Side-chain replacements in a minibinder against a haloacid dehalogenase

The target was a haloacid dehalogenase from a Patescibacteria bacterium.

Target sequence: MIHSVFFAGLRKRYAGYDAERRETIKLSGDVLADAKQAIFAFHRGDLAGGERLLSHAERLLGMLAKRFKRTVGLSDEGSYRAALEEYAEARLFLDFLKRKKIGAVDAPAIDEDAYLGGVMDFTGEAVRYAVKAATNGDEKEVRRAHAAVEAVAQELIKMNITGHMRNKFDQLKTNLRKLEEILYDLSLR

Starting binder sequence: MSKKDKKKYRKDRKKFANAYEALLESTAKPDKKDPESWDEFEKELDKIIDAYIKLIRARRRQRKKES

The two are predicted to dock like this:
Amino acid sequence: MIHSVFFAGLRKRYAGYDAERRETIKLSGDVLADAKQAIFAFHRGDLAGGERLLSHAERLLGMLAKRFKRTVGLSDEGSYRAALEEYAEARLFLDFLKRKKIGAVDAPAIDEDAYLGGVMDFTGEAVRYAVKAATNGDEKEVRRAHAAVEAVAQELIKMNITGHMRNKFDQLKTNLRKLEEILYDLSLR
Amino acid sequence: MSKKDKKKYRKDRKKFANAYEALLESTAKPDKKDPESWDEFEKELDKIIDAYIKLIRARRRQRKKES
């Protein structure tokens, strides 16, 4: 025996929740795609194109923030968390390319987990950039990428990164080693 | 490193630079709605990077033998 009116209301509220969850996943996918396309544009040297993609992603993040005020728990969606992390990575890579110091990402949605994942993943983009630079004989840019990754590594070591971020931190150490190897090889010329 | 070794290394480096640029120029933009297209692009790029790293590691081993 059950309260039929309560279950009728529950079905309606759950349908609304499910619709908001589906929209969150859709918009998060668009943010992720924008961030990935921006990083691709950056590797091709198209900073303006990548910046337009990140501006669009930022507007989508604003729309998501408004939706989260109405529906509790949706900011925990894995697709949203992944999109935040990729957005942070793309912004940090852009800052590096613009010769800005690596620091905060100016987006209120970026929390510590998204930032740490983003900055550690950024070091992979720095290696990709540095290999392109090295194969073209641009030692100065390899040295700049190395300096940025080394500085990040030195700060994150102080934080004793553990738990779910450990794999990314181990990859960061590998990335730093690669940059050191490239730089040493170039110095032998 | 001998003149011959330096010339070969510059030639090899140029090949990697050309392959890297060709991938960036000839690759269709990964499909916004298809995660596999992004994975495939990154995989191809990382193959070039890994091959380059293997080359410089081999050169470092040769330098150790010569020192």
């Amino acid at each position: 025996m059950i309260h039929s009116v309560f279950f009728a209301g529950l079905r309606k509220r759950y349908a609304g929740y499910d619709a908001e969850r589906r929209e969150t996943i859709k918009l998060s996918g668009d943010v992720l795609a924008d961030a990935k396309q921006a990083i691709f544009a950056f590797h091709r040297g198209d900073l303006a194109g990548g910046e337009r993609l990140l501006s669009h992603a930022e507007r989508l993040l604003g729309m998501l923030a408004k939706r989260f005020k109405r529906t509790v728990g949706l900011s925990d969606e894995g697709s949203y968390r992944a999109a935040l992390e990729e957005y942070a990575e793309a912004r940090l890579f852009l800052d590096f390319l613009k010769r800005k110091k690596i620091g905060a990402v100016d987006a209120p949605a970026i929390d510590e987990d998204a930032y740490l994942g983003g900055v550690m993943d950024f070091t992979g983009e720095a290696v990709r950039y540095a290999v392109k630079a090295a194969t073209n004989g641009d030692e100065k840019e390899v040295r700049r990428a190395h300096a940025a990754v080394e500085a990040v590594a030195q700060e994150l070591i102080k934080m004793n990164i553990t738990g779910h971020m450990r794999n990314k931190f181990d990859q960061l150490k590998t990335n730093l080693r690669k940059l050191e190897e490239i730089l040493y090889d170039l110095s032998l010329r | 490193m001998s003149k011959k070794d330096k010339k070969k290394y510059r030639k090899d480096r140029k090949k990697f630079a050309n392959a890297y640029e060709a991938l960036l120029e000839s690759t269709a933009k990964p499909d916004k709605k298809d995660p596999e297209s992004w994975d495939e692009f990154e995989k191809e790029l990382d193959k070039i990077i890994d091959a380059y790293i293997k080359l410089i590691r081999a050169r470092r081993r040769q330098r150790k033998k010569e020192s």

The structures and binding effects described here, however plausible, were computed rather than measured.

Round 1 made the replacement R13T in the binder's first helix, and predicted affinity improved. Arg13 had rested against target Thr135, but its positive charge lay close to target Arg189. Threonine kept the Thr135 contact without the charge, so the gain probably came from relief of repulsion. The R13T variant became the working design.

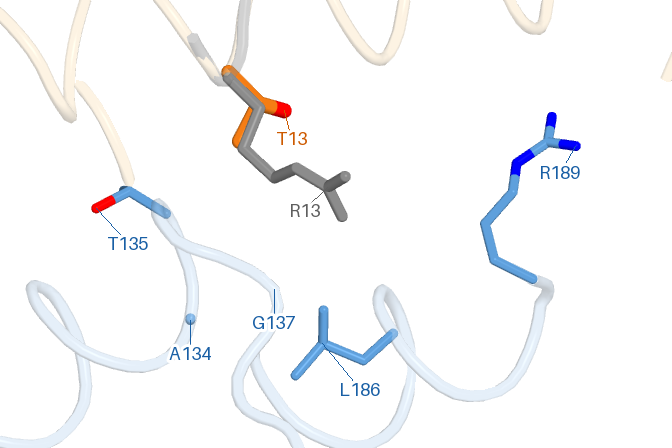
R13T beside target Thr135 and Arg189, with the old side chain gray, the new one orange and target residues blue. Throughout, dashed lines are the polar contacts of just the one model drawn; the discussion ignores those that don't recur across predictions.

Round 2 tried I48V in the second helix, which registered as a possible loss of predicted affinity. Neither side chain made steady contact with the target. Elsewhere, binder Glu42 traded its salt bridge with target Arg128 for one with Lys36, and binder Tyr52 left target Ala134. Removing a methyl group may have disturbed the binder's own packing, but the contacts gave no clear cause. Ile48 was retained.

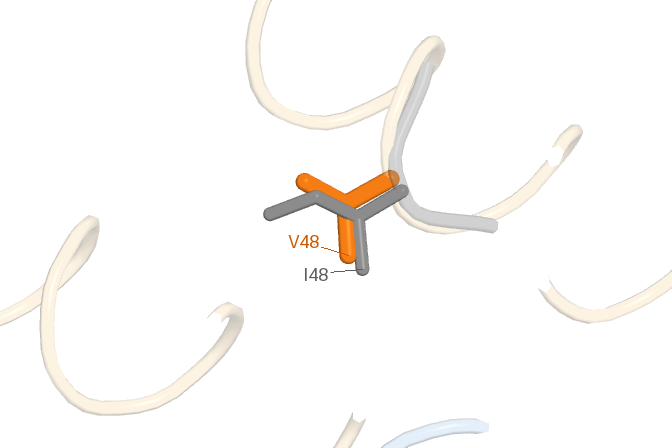
I48V, with no target residue near enough to be drawn.

Round 3 introduced D31G in the loop between the helices. Taken on its own, it appeared to favor binding in the model. Neither residue held a steady target contact, but neighboring binder residues engaged: Leu24 reached target Phe40, Thr27 hydrogen-bonded to target Arg44, and Ala28 settled against that arginine. Binder Tyr9 stopped packing on target Asp185, and binder Glu42 lost its bridge to target Arg128. Glycine permits backbone angles that other residues resist, which may have let the end of the first helix seat better. The working design now carried R13T/D31G.

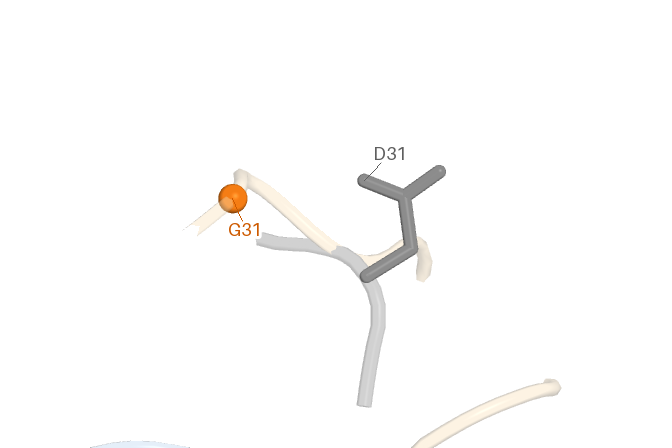
D31G, with the old binder laid onto the new pose and no target residue close enough to show.

In round 4, computed binding was essentially unaltered by E42D in the second helix. Binder Glu42 had paired with target Lys36 and lain against Phe40, near the like charges of Glu86 and Glu125. The shorter aspartate kept Lys36 and Phe40, added a salt bridge and a backbone hydrogen bond to Arg128, and stood clear of Glu86, though not Glu125. Meanwhile, binder Leu24 left Phe40 and binder Thr27 lost its backbone hydrogen bond to target Arg44. These changes may have canceled out, and Glu42 stayed.

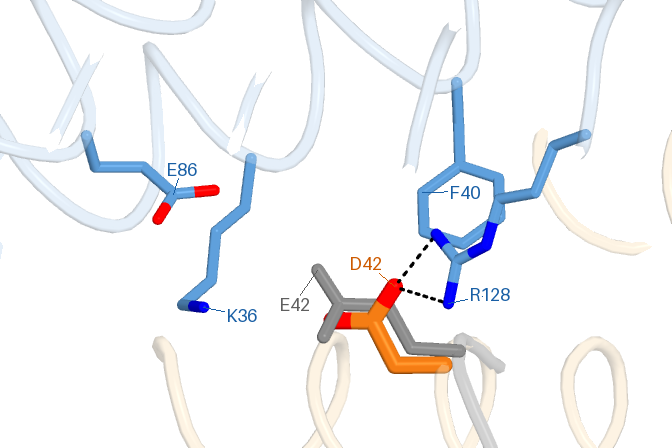
E42D among target Lys36, Phe40, Glu86 and Arg128.

With I53M in round 5, predicted binding held steady. Ile53, in the binder's second helix, lay against target Lys178 and Ile182. Methionine kept both and extended to Glu181. Either nonpolar side chain could evidently cover this patch, and the extra reach brought no clear benefit. The replacement was not adopted.

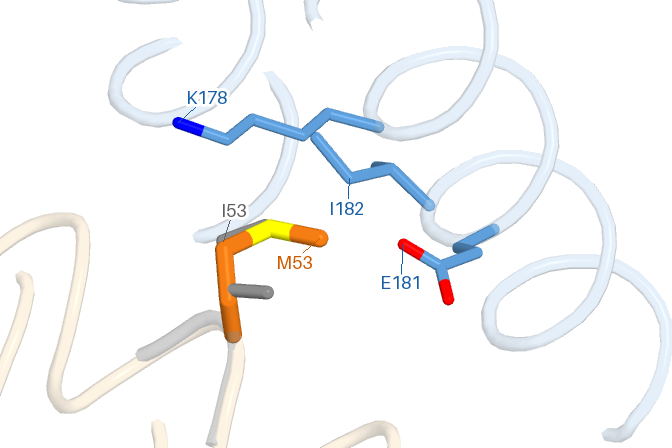
I53M next to target Lys178, Glu181 and Ile182.

Once T27M was made in round 6, the modelled interaction was undermined. Thr27, at the end of the binder's first helix, had touched target Phe40 and hydrogen-bonded to Arg44 through both backbone and side chain. Methionine, which has no hydroxyl, kept only the Phe40 contact, and binder Leu24 slipped off that ring. Binder Glu42 switched from target Lys36 to Arg128, and binder Asp50 paired with target Lys178, but these bridges apparently could not make up for the lost hold on Arg44. Thr27 was kept.

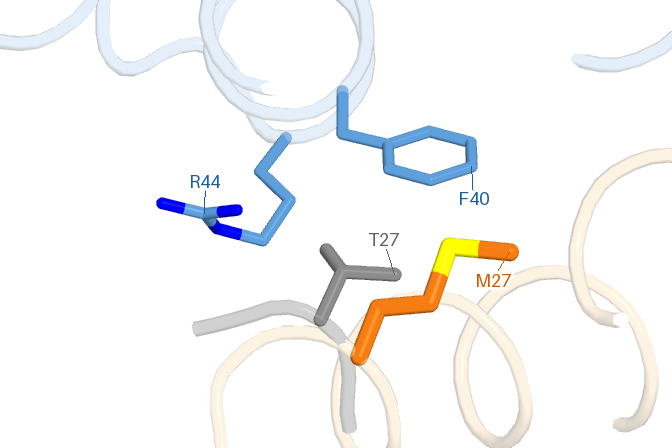
T27M beside target Phe40 and Arg44.

Round 7 placed L24Q in the first helix, and predicted affinity was compromised. Binder Leu24 had nestled among target Phe40, His43, Arg44 and Lys132. Glutamine exchanged this packing for hydrogen bonds to Lys132 and the His43 backbone. Binder Thr27 also lost its hydrogen bonds to Arg44, although Tyr9 and Lys33 of the binder gained contacts elsewhere. A polar group must shed water to enter an interface, and its new bonds probably repaid less than the nonpolar packing had provided. Leu24 remained.

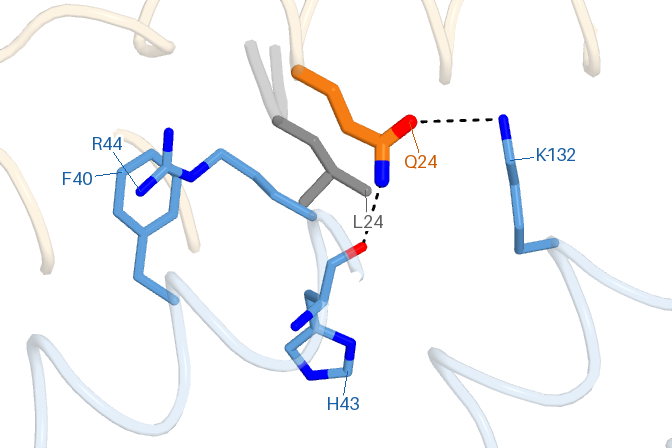
L24Q among target Phe40, His43, Arg44 and Lys132.

Round 8 tested R63Q near the end of the second helix, and the prediction suggested no real change in affinity. Arginine and glutamine both leaned on target Leu188, so this contact did not seem to need a positive charge. The working design was unchanged.

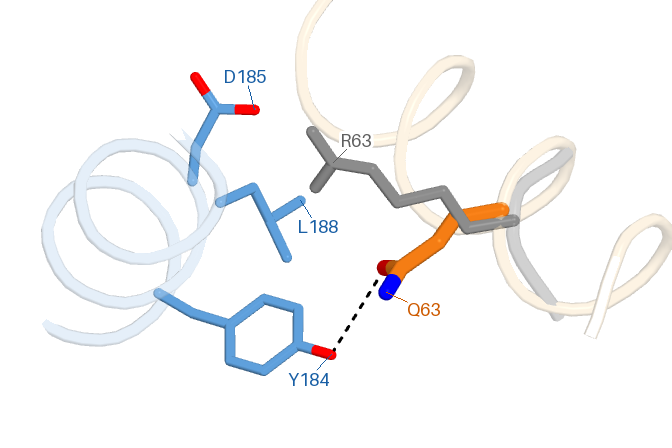
R63Q near target Tyr184, Asp185 and Leu188.

In round 9, I56L in the second helix appeared neutral for predicted binding. Binder Ile56 had fitted against target Glu181, Ile182 and Asp185. Leucine, the same size but differently branched, kept Ile182 and Asp185 and gave up Glu181, while binder Tyr9 regained its packing on Asp185. The site seemed tolerant of this change in nonpolar shape, and Ile56 was left in place.

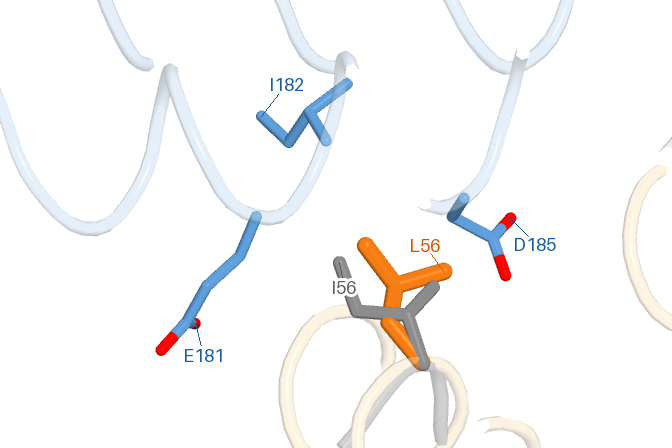
I56L against target Glu181, Ile182 and Asp185.

Round 10 made E25M in the first helix, and the computed result was weaker binding. Binder Glu25 had no steady partner on the target, whereas methionine lay against target Arg44. Salt bridges also appeared from binder Glu42 and Asp50 to target Arg128 and Lys178, respectively. These gains did not explain the decline, although the glutamate may have supplied a longer-range attraction to Arg44. The working design kept Glu25.

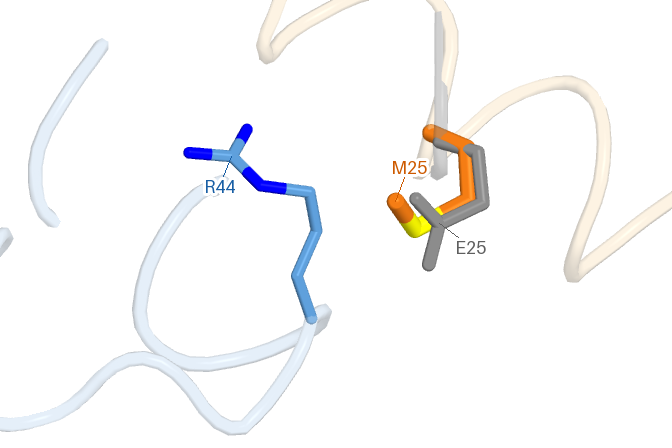
E25M beside target Arg44.

With Y9F in round 11, modelled binding stayed about level. Tyr9, early in the binder's first helix, had hydrogen-bonded to target Asp185 and Arg189. Phenylalanine lost those bonds along with the hydroxyl but still lay against Arg189, and binder Tyr52 formed a hydrogen bond to that arginine. The ring may have mattered more than the hydroxyl, or Tyr52 may have compensated. Tyr9 was retained.

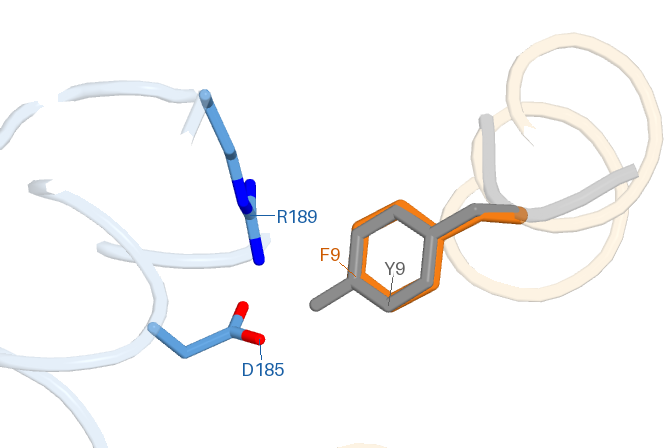
Y9F next to target Asp185 and Arg189.

Once L24K was made in round 12, the predicted interaction was severely undermined. Of the target residues around binder Leu24, lysine packed only on Arg44, and it brought a positive charge close to Lys132. Binder Tyr20 lost its hold on target Val131 and the Arg128 backbone, bonding to the His43 backbone instead, and binder Thr27 lost its side-chain bond to Arg44. Binder Glu42 regained target Arg128, to little apparent avail. Repulsion added to lost packing would explain why lysine fared worse than glutamine. The replacement was discarded.

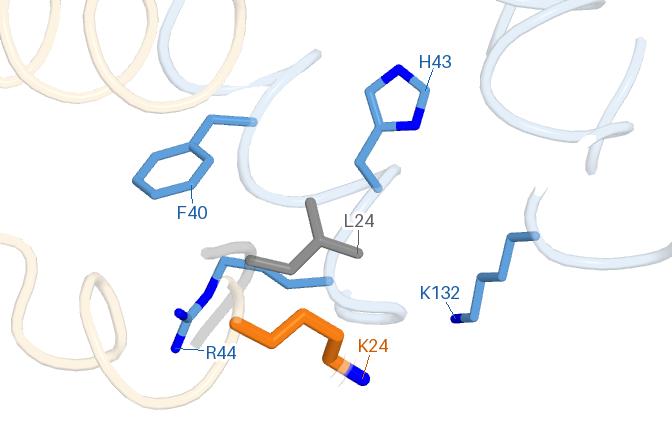
L24K among target Phe40, His43, Arg44 and Lys132.

Round 13 tried R63L, and predicted affinity was about the same. Leucine rested on target Leu188 just as the binder's arginine had. Pairing two nonpolar side chains offered no evident advantage, perhaps because this end of the second helix was largely exposed to water. Arg63 stayed.

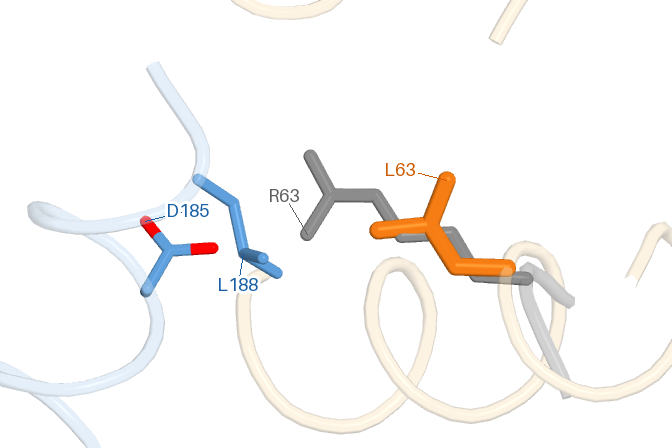
R63L near target Asp185 and Leu188.

Round 14 introduced I53V, which registered as probably neutral for computed affinity. The shorter side chain withdrew from target Lys178 and Ile182 and only grazed Glu181. Since neither this retreat nor the longer methionine had much effect, packing at binder position 53 seemed to contribute little. The working design kept Ile53.

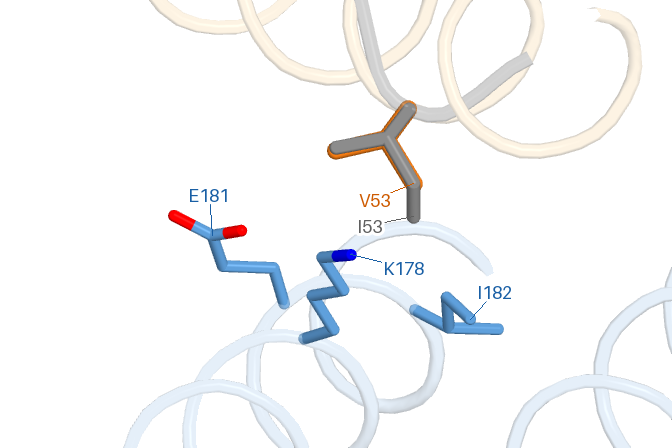
I53V next to target Lys178, Glu181 and Ile182.

In round 15, W38T near the start of the second helix appeared to disfavor binding in the model. The broad ring of binder Trp38 had covered target Ala33, Lys36, Gln37 and Phe40. Threonine still touched Lys36 and Phe40 and hydrogen-bonded to Gln37, but no longer reached Ala33. Binder Pro35 also left target Leu32, Leu24 left Phe40, and Thr27 lost its backbone bond to target Arg44. A small polar residue probably could not replace the surface that tryptophan buried. Trp38 was kept.

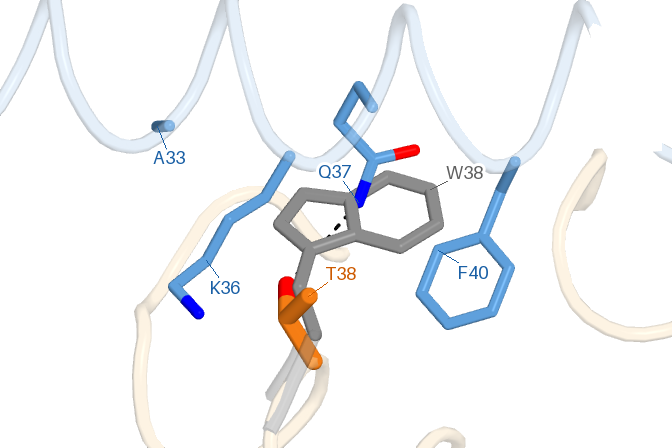
W38T against target Ala33, Lys36, Gln37 and Phe40.

Round 16 reversed a charge with R63D, and computed binding was essentially unaltered. The aspartate left target Leu188 and formed a salt bridge with Arg189, which binder Met1 and Arg59 now touched as well. Binder Asp50 paired with target Lys178. Exposed salt bridges compete with water and often add little, which may account for the result. Arg63 remained.

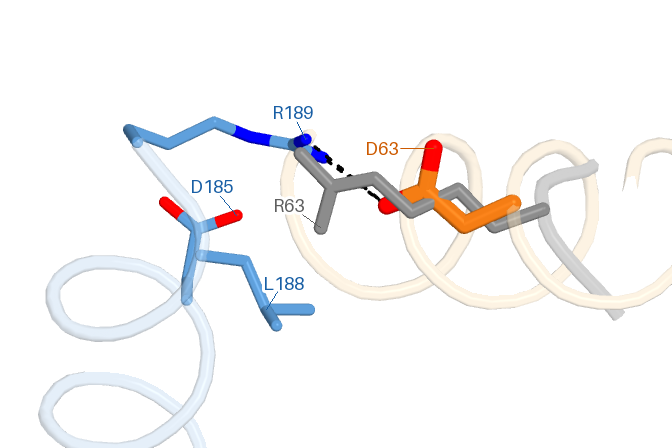
R63D near target Asp185, Leu188 and Arg189.

With L24V in round 17, predicted binding held steady. Valine kept leucine's packing on target Phe40, His43 and Arg44, though it fell short of Lys132. Binder Tyr20 moved off target Val131, gaining contact with Arg128 and a hydrogen bond to His43. Binder Thr27 lost its backbone bond to Arg44 but kept the side-chain one, and binder Asp50 paired with target Lys178. Set beside glutamine and lysine, valine suggested that nonpolar character mattered more here than exact size. It was not carried forward.

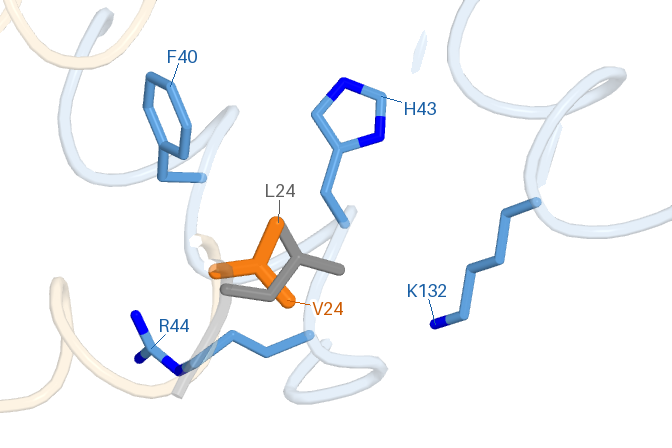
L24V among target Phe40, His43, Arg44 and Lys132.

The best design overall was the R13T/D31G variant. Its predicted binding was far better than that of the starting binder, and its interface was modelled with confidence.

Final binder sequence: MSKKDKKKYRKDTKKFANAYEALLESTAKPGKKDPESWDEFEKELDKIIDAYIKLIRARRRQRKKES

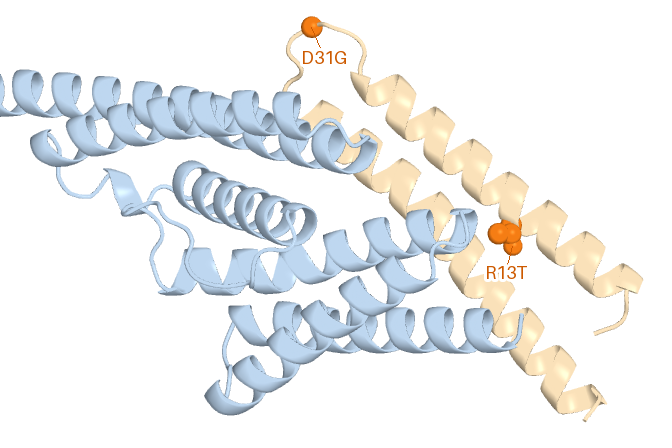
The final complex, with the target pale blue, the binder pale orange and the side chains that differ from the start as orange spheres.

Taken together, the predictions favored a binder that closely covered the target surface around Phe40 and Arg44. This called for a nonpolar side chain at binder position 24, either leucine or valine, a hydrogen-bonding threonine at 27, and the broad ring of tryptophan at 38. They also favored glycine at loop position 31 and a small, uncharged residue at 13, near target Arg189. Ile48 and Glu25 were worth keeping even without steady target contacts.

The modelled interface also rested on binder Tyr20, Leu45, Ile49 and Tyr52 along the target stretch from Arg128 to Thr135. Salt bridges joined binder Glu21, Asp39, Asp46, Arg57 and Arg59 to target Lys132, Lys36, Arg128, Glu181 and Asp185, respectively. None of these binder positions was varied, so their individual importance remained untested. Positions 9, 42, 53 and 56 accepted similar side chains, and position 63 accepted positive, negative, polar and nonpolar ones.

The predictions argued against positive charge at binder positions 13 and 24, beside the target's own basic residues. They also argued against trading the nonpolar packing at 24 or 38 for hydrogen bonds, and against giving up the hydroxyl at 27. Extra contacts or salt bridges alone were not a reliable sign of better predicted binding.